# Tuning a minibinder against a MerR-type domain

The starting design is a helical minibinder of 63 residues. It rests its first and third helices against a mostly helical patch on its target, an HTH MerR-type domain-containing protein from Actinomycetota.

Starting design: GKSPIEEVLEYIEIVSKYIGEENYDKAIEMLKYILENVDDPKVIKFLKDEIEEVKERKRLKAQ

Target: MAPSLTIGEVARQTGVAATALRYYEQIGLVPQPARLGGQRRYDDSILARLEVIALCKAAGFSLEEIQLLFADDAPGRPASRALAEAKLAEIDAQMDSLARARAVIEWGMRCTCPSIDACTCGIHPPHAGKEPT

Backbone model:
Amino acid sequence: MAPSLTIGEVARQTGVAATALRYYEQIGLVPQPARLGGQRRYDDSILARLEVIALCKAAGFSLEEIQLLFADDAPGRPASRALAEAKLAEIDAQMDSLARARAVIEWGMRCTCPSIDACTCGIHPPHAGKEPT
Amino acid sequence: GKSPIEEVLEYIEIVSKYIGEENYDKAIEMLKYILENVDDPKVIKFLKDEIEEVKERKRLKAQ
Repeated sequence: MAPSLTIGEVARQTGVAATALRYYEQIGLVPQPARLGGQRRYDDSILARLEVIALCKAAGFSLEEIQLLFADDAPGRPASRALAEAKLAEIDAQMDSLARARAVIEWGMRCTCPSIDACTCGIHPPHAGKEPT
Repeated sequence: GKSPIEEVLEYIEIVSKYIGEENYDKAIEMLKYILENVDDPKVIKFLKDEIEEVKERKRLKAQ
């Protein structure tokens, strides 16, 4: 694959600002591109790399976690697997917390008590806002 | 907590908006602010290079 894309073309196609792309290069999140006449040139692989970065961010991985995912080349990629397992546990906990928050709001919409301090609806699900975080 | 790397990226998004608005003085000011608050040599090098890049854009606009 011949490197043909300019940094501006990559930025337009991906929505990643050129300054951010240069930052990613500097911190090692993306490979250094070829230079043609002093200008960065990218092959199509940068598009896929940036898409993976975007997907990981959408899944809730921090930039540091994404760096670990790309850097893990050990057999079986145990650090990557551990990070994914931890992220799934975090997601499951968030889903449970949101479910509890939803239940509290639904209960509140049906509650006819005069105030929270005078609430007698105590046979409802656990209060999500009172559990330790 | 956000990592230092994540914090820098957030400021870079703001810098990018200033550059898009051709507000190069604000972009340079923001980059210099970030530069005073980071310790990572790779990030320091990036920021110094970006300051010079934005200064060059400012110079070319003035032509």

The binder's Ile5, Val8, Leu9, Ile12, Val43 and Phe46 gather around the target's Tyr23. Helix 1 also reaches target Leu63, while helix 3 meets target Thr19, Arg22 and Gln26.

Every structure and binding effect here is computed rather than measured. Each mutant is built from, and compared with, the best design so far, called the current lead.

## 1. I12Y, E13F and F46E

The binder's Ile12 touches target Thr19, Ala20 and Tyr23, its Phe46 meets target Arg22, Tyr23 and Gln26, and its Glu13 has no steady partner. Are I12Y, E13F and F46E together deleterious to binding? Yes, severely so in the prediction. No reliable bound arrangement emerges, and the blame cannot be assigned to one substitution.

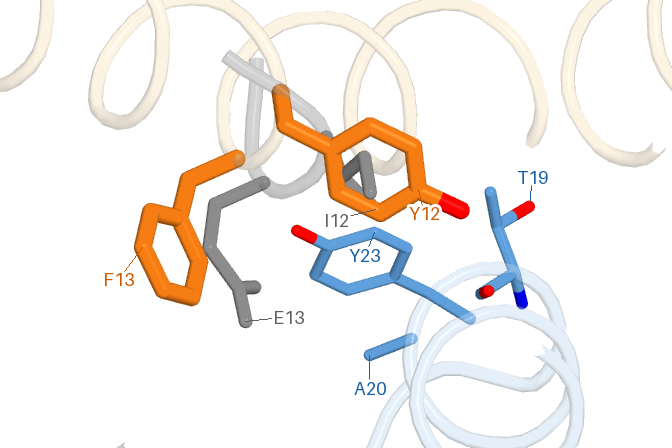
I12Y and E13F overlaid on the earlier pose near target Thr19, Ala20 and Tyr23, with old side chains gray, new ones orange and target residues blue. Here and below, any dashes link polar atoms that lie close in one sampled model; only those that persist from model to model count as bonds in the text.

## 2. F46H

The binder's Phe46 lies against target Arg22, Tyr23 and Gln26. Would F46H compromise binding? Yes, predicted binding is badly compromised, and the binder's placement becomes uncertain. Histidine is smaller and more polar, so it probably cannot replace phenylalanine's hydrophobic face.

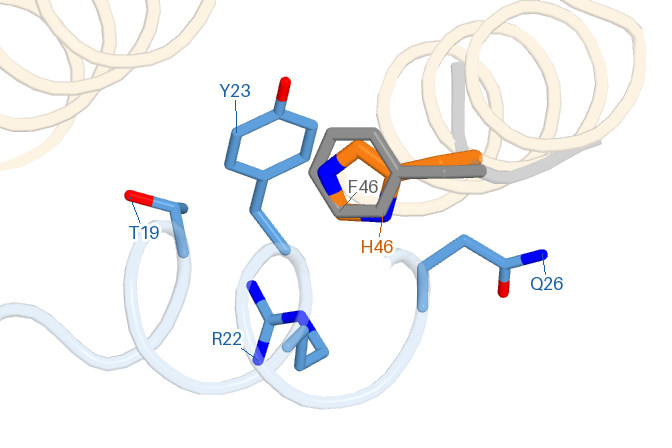
F46H beside target Thr19, Arg22, Tyr23 and Gln26.

## 3. S3H, L9M and E50L

The binder's Ser3 touches target Glu64, its Leu9 meets target Tyr23, Tyr24 and Leu63, and its Glu50 touches target Thr19 and forms a salt bridge with target Arg22. Do S3H, L9M and E50L compromise binding relative to the current lead? Yes, they are predicted to weaken it.

Met9 adds target Ala20, which binder Ile12 loses, but His3 has no steady contact and Leu50 only grazes the target. Binder Glu53 takes over the salt bridge, perhaps cushioning the loss.

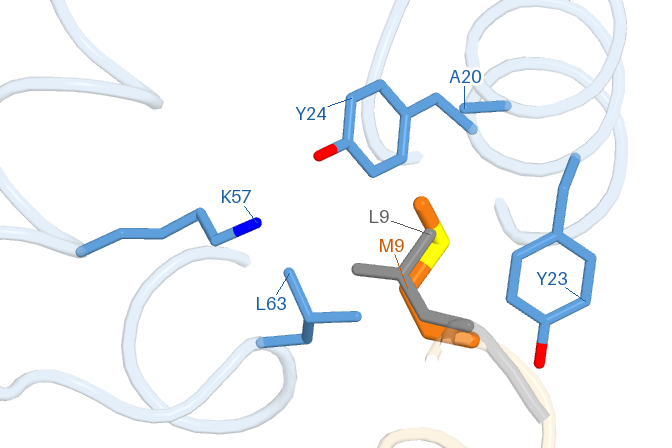
L9M among target Ala20, Tyr23, Tyr24, Lys57 and Leu63.

## 4. E50D

The binder's Glu50 pairs with target Arg22, and E50D keeps its charge on a side chain one carbon shorter. Is that deleterious? Yes, predicted binding falls sharply, with no dependable pose. Reach apparently matters as well as charge.

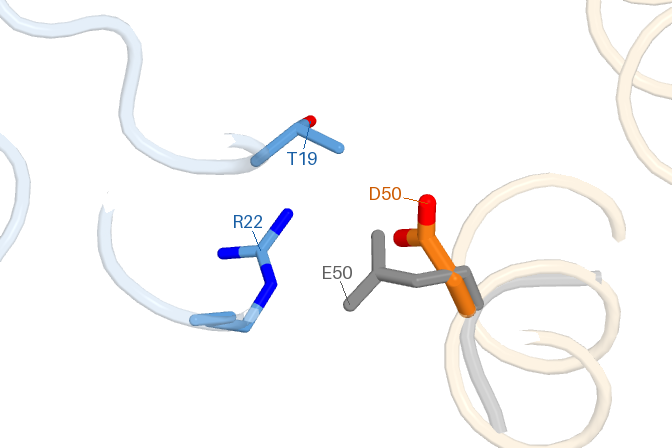
E50D overlaid on the earlier pose, with target Thr19 and Arg22.

## 5. E13D

The binder's Glu13, on helix 1, makes no lasting target contact. Would E13D compromise binding? No, modelled binding is intact. Asp13 is equally unengaged, which probably explains the tolerance. The starting design remains the lead.

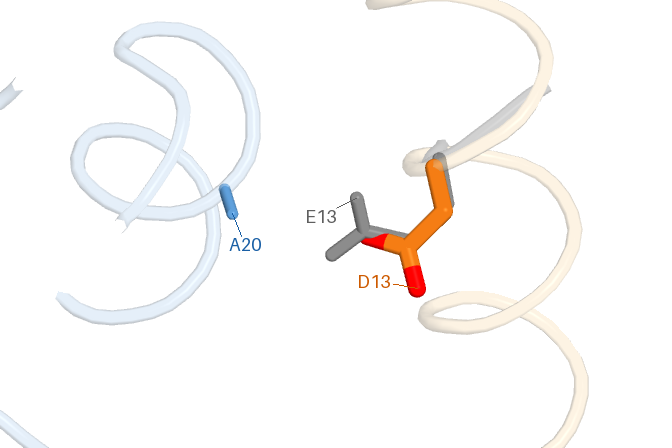
E13D near target Ala20.

## 6. I5V, L9K and F46Y

The binder's Ile5, Leu9 and Phe46 all touch target Tyr23, and the first two also reach target Leu63. Do I5V, L9K and F46Y compromise binding relative to the lead? Yes, the predicted loss is large, and no convincing complex forms. Burying lysine's charge is a plausible cause, though this mutant doesn't isolate it.

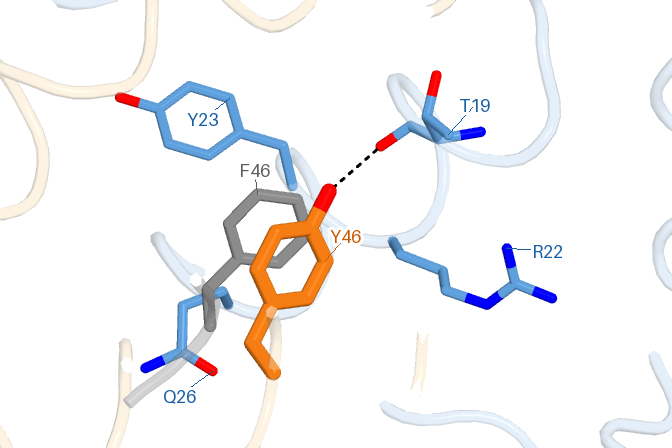
F46Y beside target Thr19, Arg22, Tyr23 and Gln26.

## 7. V8F

The binder's Val8 sits against target Tyr23. Is V8F deleterious? Yes, strongly, according to the prediction. There is no trustworthy pose to inspect, but a phenyl ring may crowd the space that the tyrosine needs.

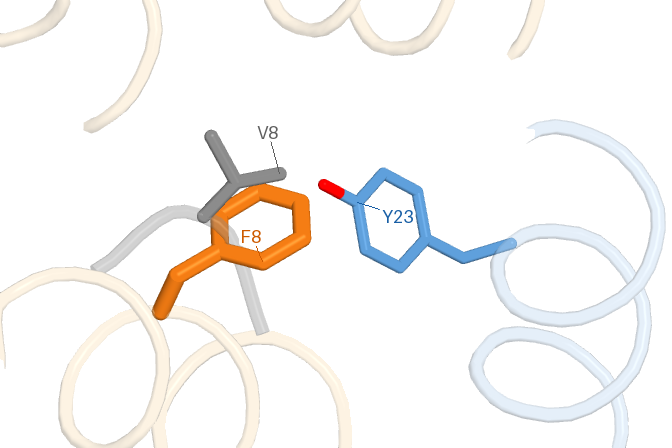
V8F next to target Tyr23.

## 8. E50R

E50R reverses the charge of the binder glutamate that contacts target Thr19 and Arg22. Would it compromise binding? Yes, computed binding suffers greatly, and the binder finds no settled position. The likely reason is that attraction to the target's arginine becomes repulsion.

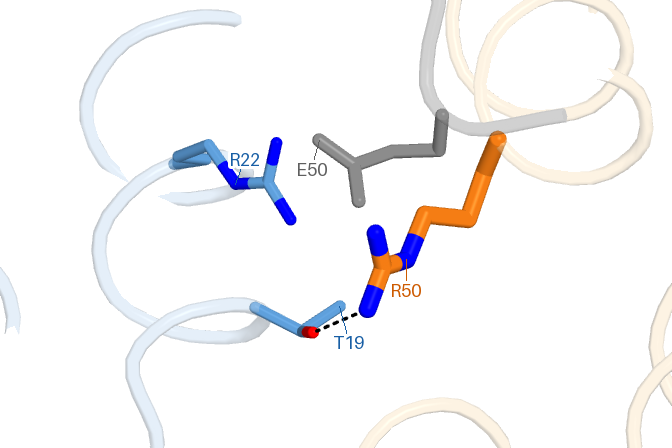
E50R with target Thr19 and Arg22.

## 9. I5R

Early in helix 1, the binder's Ile5 touches target Tyr23 and Leu63, and its backbone hydrogen bonds to that tyrosine. Does I5R compromise binding relative to the lead? No, it is a predicted improvement, and this mutant becomes the current lead.

Arg5 keeps the backbone bond and leans on target Ile27, plausibly using its long hydrocarbon stem. Binder Ser3 and Glu50 trade some packing for hydrogen bonds to target Glu64 and Thr19, respectively, and binder Lys45 meets target Gln26. The gain may come from this wider adjustment.

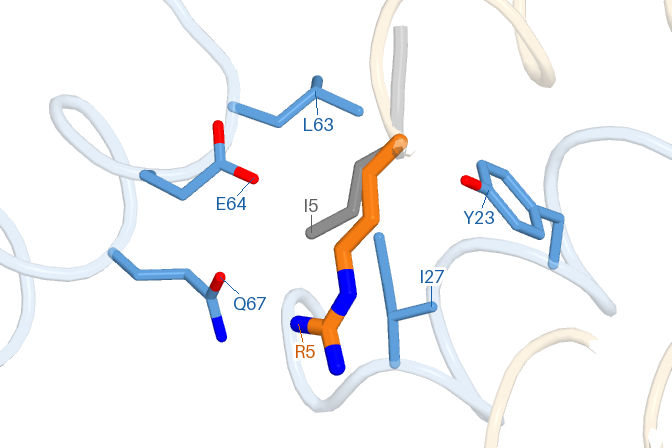
I5R among target Tyr23, Ile27, Leu63, Glu64 and Gln67.

## 10. L9A, K45L and E50Q

The binder's Leu9 contacts target Tyr23, Tyr24 and Leu63, its Lys45 touches target Gln26, and its Glu50 bonds with target Thr19 and Arg22. Are L9A, K45L and E50Q deleterious? Yes, predicted binding is far poorer, with no clear placement. Trimming a hydrophobic side chain and removing the acid could both contribute.

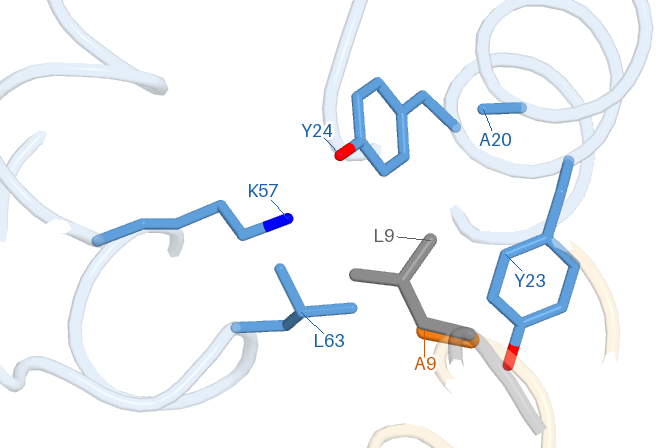
L9A among target Ala20, Tyr23, Tyr24, Lys57 and Leu63.

## 11. R5L, V8L and I12Q

The binder's Arg5, Val8 and Ile12 line helix 1 around target Tyr23, spanning from target Ile27 to Thr19 and Ala20. Would R5L, V8L and I12Q compromise binding? Yes, modelled binding is heavily compromised and the pose is unresolved. Together they may alter this face's shape and polarity too much.

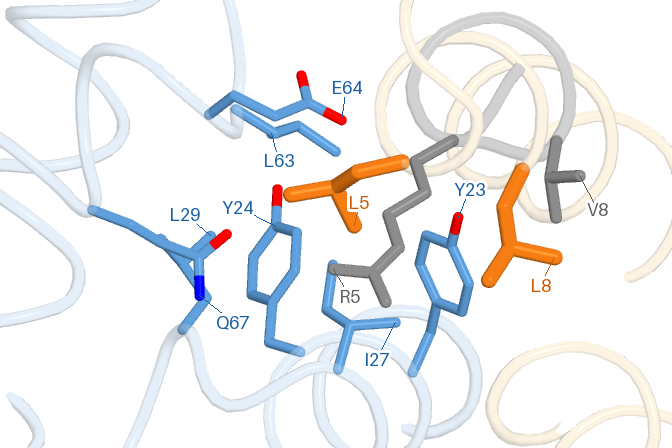
R5L and V8L overlaid on the earlier pose, with target Tyr23, Tyr24, Ile27, Leu29, Leu63, Glu64 and Gln67.

## 12. E50H

The binder's Glu50 hydrogen bonds to target Thr19 and pairs with target Arg22. Does E50H compromise binding relative to the lead? Yes, by a wide predicted margin, leaving no reliable complex. Histidine can form hydrogen bonds, but it lacks the negative charge this site seems to need.

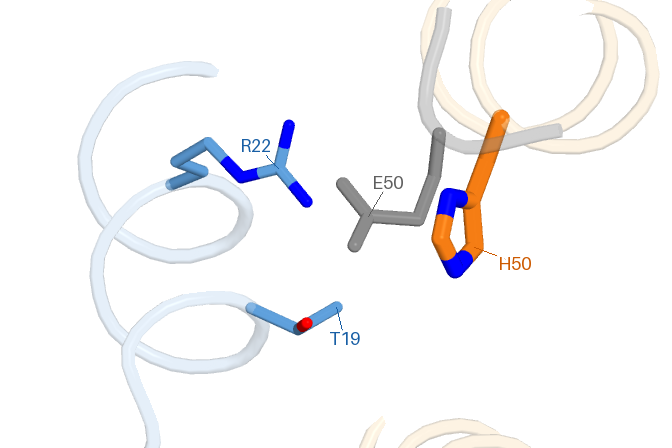
E50H with target Thr19 and Arg22.

## 13. I12V, S16A and E53Y

The binder's Ile12 rests on target Thr19, Ala20 and Tyr23. Its Ser16 only brushes target Ala17 and Thr19, as its Glu53 does target Arg22. Are I12V, S16A and E53Y deleterious? No, they are predicted to be advantageous, and all three join Arg5 in the current lead.

Val12 and Ala16 keep their predecessors' contacts. Tyr53 now lies against target Arg22, and binder Arg57 no longer sits near that like charge. Aromatic rings suit arginine's flat charged group, and reduced repulsion could help too, but the credit belongs to the set.

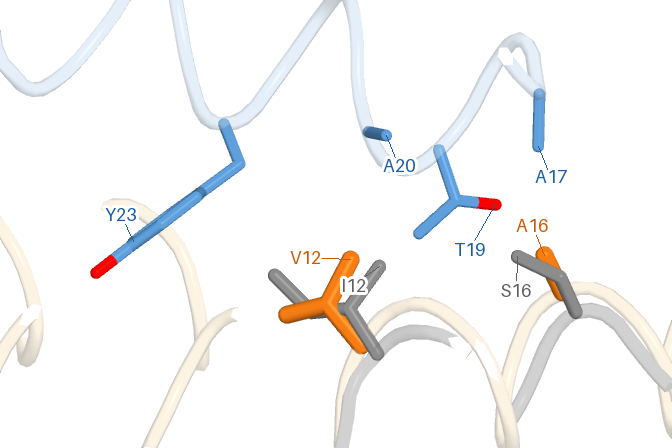
I12V and S16A near target Ala17, Thr19, Ala20 and Tyr23.

## 14. I34M

The binder's Ile34 lies on helix 2, without a steady target partner. Would I34M compromise binding? No, predicted binding holds about level, presumably because Met34 also stays out of the interface. The substitution is not kept.

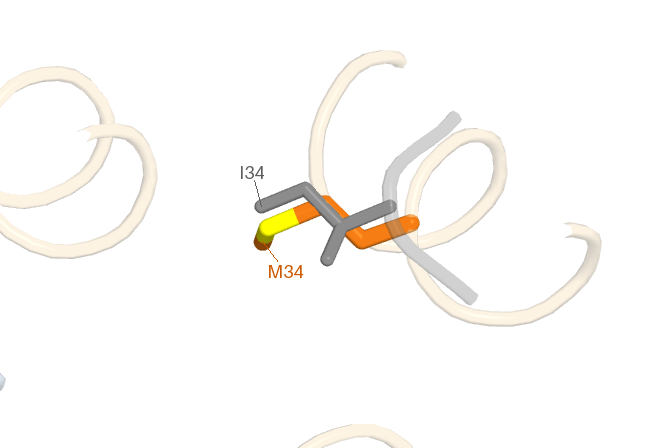
I34M, with no target residue close enough to draw.

## 15. S3Q

In the binder's opening loop, Ser3 hydrogen bonds to target Glu64. Does S3Q compromise binding relative to the lead? No, it roughly matches it in the prediction, and the lead stands. Gln3 makes no steady contact, suggesting that the bond contributes little.

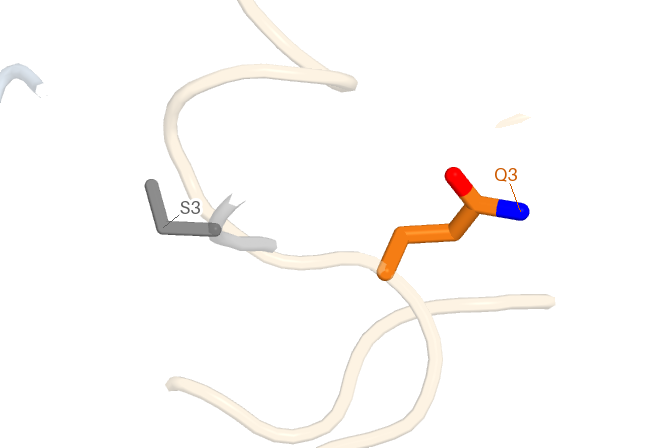
S3Q, with the old binder overlaid on the new pose and no target residue close enough to draw.

## 16. E50Q

The binder's Glu50 still bonds with target Thr19 and Arg22. Is E50Q alone deleterious? Yes, the computed penalty is large. Gln50 hardly reaches either partner, and a new salt bridge from binder Glu6 to target Lys57 doesn't compensate. Since glutamine is about glutamate's size, the missing charge is the likely cause.

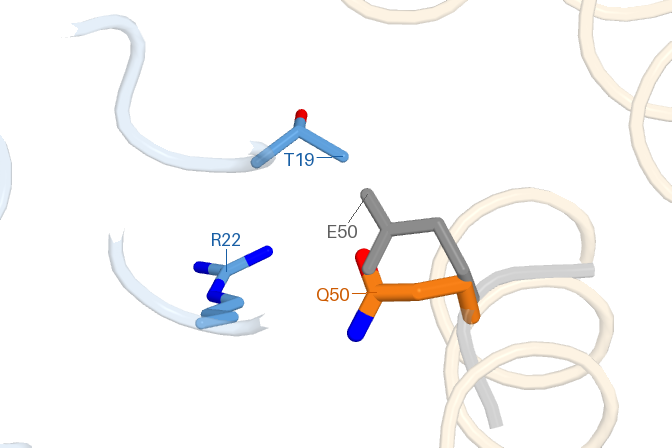
E50Q with target Thr19 and Arg22.

## 17. R5I

The binder's Arg5 touches target Ile27 and makes a backbone hydrogen bond to target Tyr23. Would the reversion R5I compromise binding? Yes, predicted binding weakens. Ile5 keeps that bond and returns to target Tyr23 and Leu63, while binder Ser3 loses its bond to target Glu64. S3Q tolerated the same loss, so arginine's own contacts probably matter more.

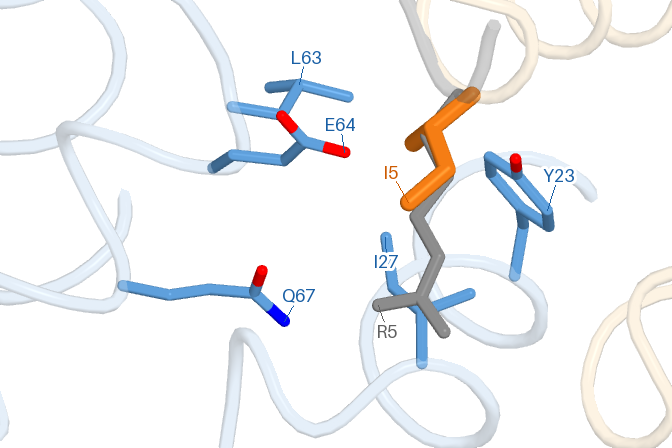
R5I among target Tyr23, Ile27, Leu63, Glu64 and Gln67.

## 18. E6D

In the current lead, the binder's Glu6 only skims target Lys57 and Leu63. Does E6D compromise binding? No, it is a modelled improvement and is carried forward.

Asp6 nestles against target Ser62 and Leu63 and hydrogen bonds to the latter's backbone, as Glu6 did in the starting design. Binder Lys42 also gains contact with target Ile27. The shorter acid probably fits this backbone site better, outweighing its closeness to the target's negative Glu64.

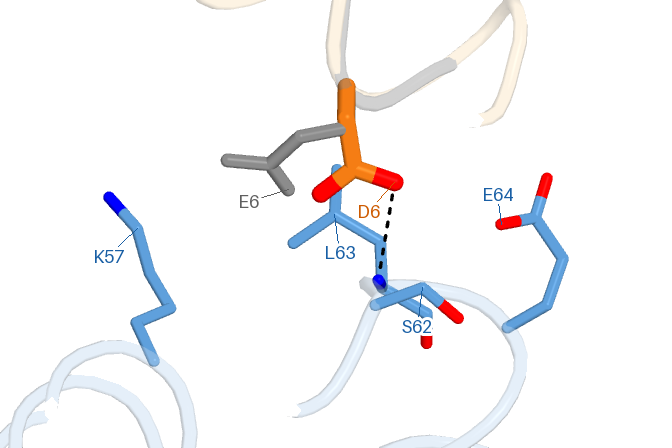
E6D near target Lys57, Ser62, Leu63 and Glu64.

## 19. L9G

The binder's Leu9 now contacts target Tyr23, Tyr24, Lys57 and Leu63. Is L9G deleterious? Yes, binding is expected to weaken. Gly9 retains only a faint touch on target Tyr23, and binder Lys42 loses target Ile27. Removing the side chain probably leaves a gap, and glycine may also loosen the helix.

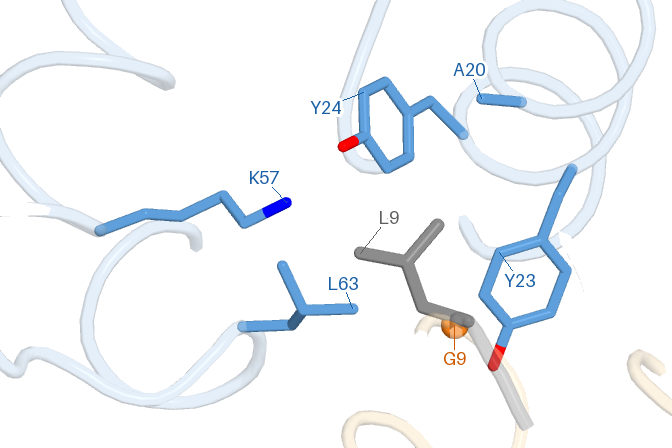
L9G among target Ala20, Tyr23, Tyr24, Lys57 and Leu63.

## What this target wants

The best design carries I5R, E6D, I12V, S16A and E53Y. Its interface is confidently modelled, and its predicted binding is far better than the starting design's.

Final design: GKSPRDEVLEYVEIVAKYIGEENYDKAIEMLKYILENVDDPKVIKFLKDEIEYVKERKRLKAQ

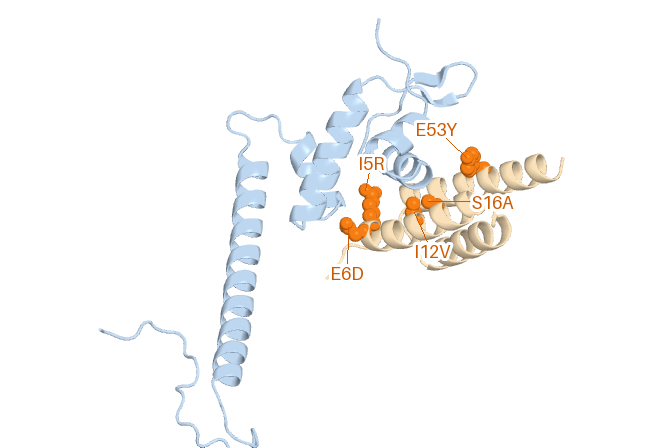
The final complex, with the target pale blue, the binder pale orange and the side chains changed by I5R, E6D, I12V, S16A and E53Y as orange spheres.

The predictions favor a snug hydrophobic cradle for target Tyr23, built from binder Val8, Leu9, Val12, Val43 and Phe46. Beside it, they strongly favor glutamate at binder position 50, which appears to have both the charge and the reach for target Arg22. Binder Tyr53 also meets that arginine, although its benefit was never tested alone.

Early in helix 1, the predictions prefer arginine to isoleucine at position 5, where it finally contacts target Ile27 and Glu64 and hydrogen bonds to target Gln67. They prefer aspartate at position 6, facing the backbone of target Leu63. Binder positions 3, 13 and 34 each tolerate the single substitution tried alone there.

The changes they argue against are a bulky ring at position 8, stripping the side chain from position 9, replacing Phe46 with a more polar residue such as histidine, and shortening Glu50 or removing or reversing its charge.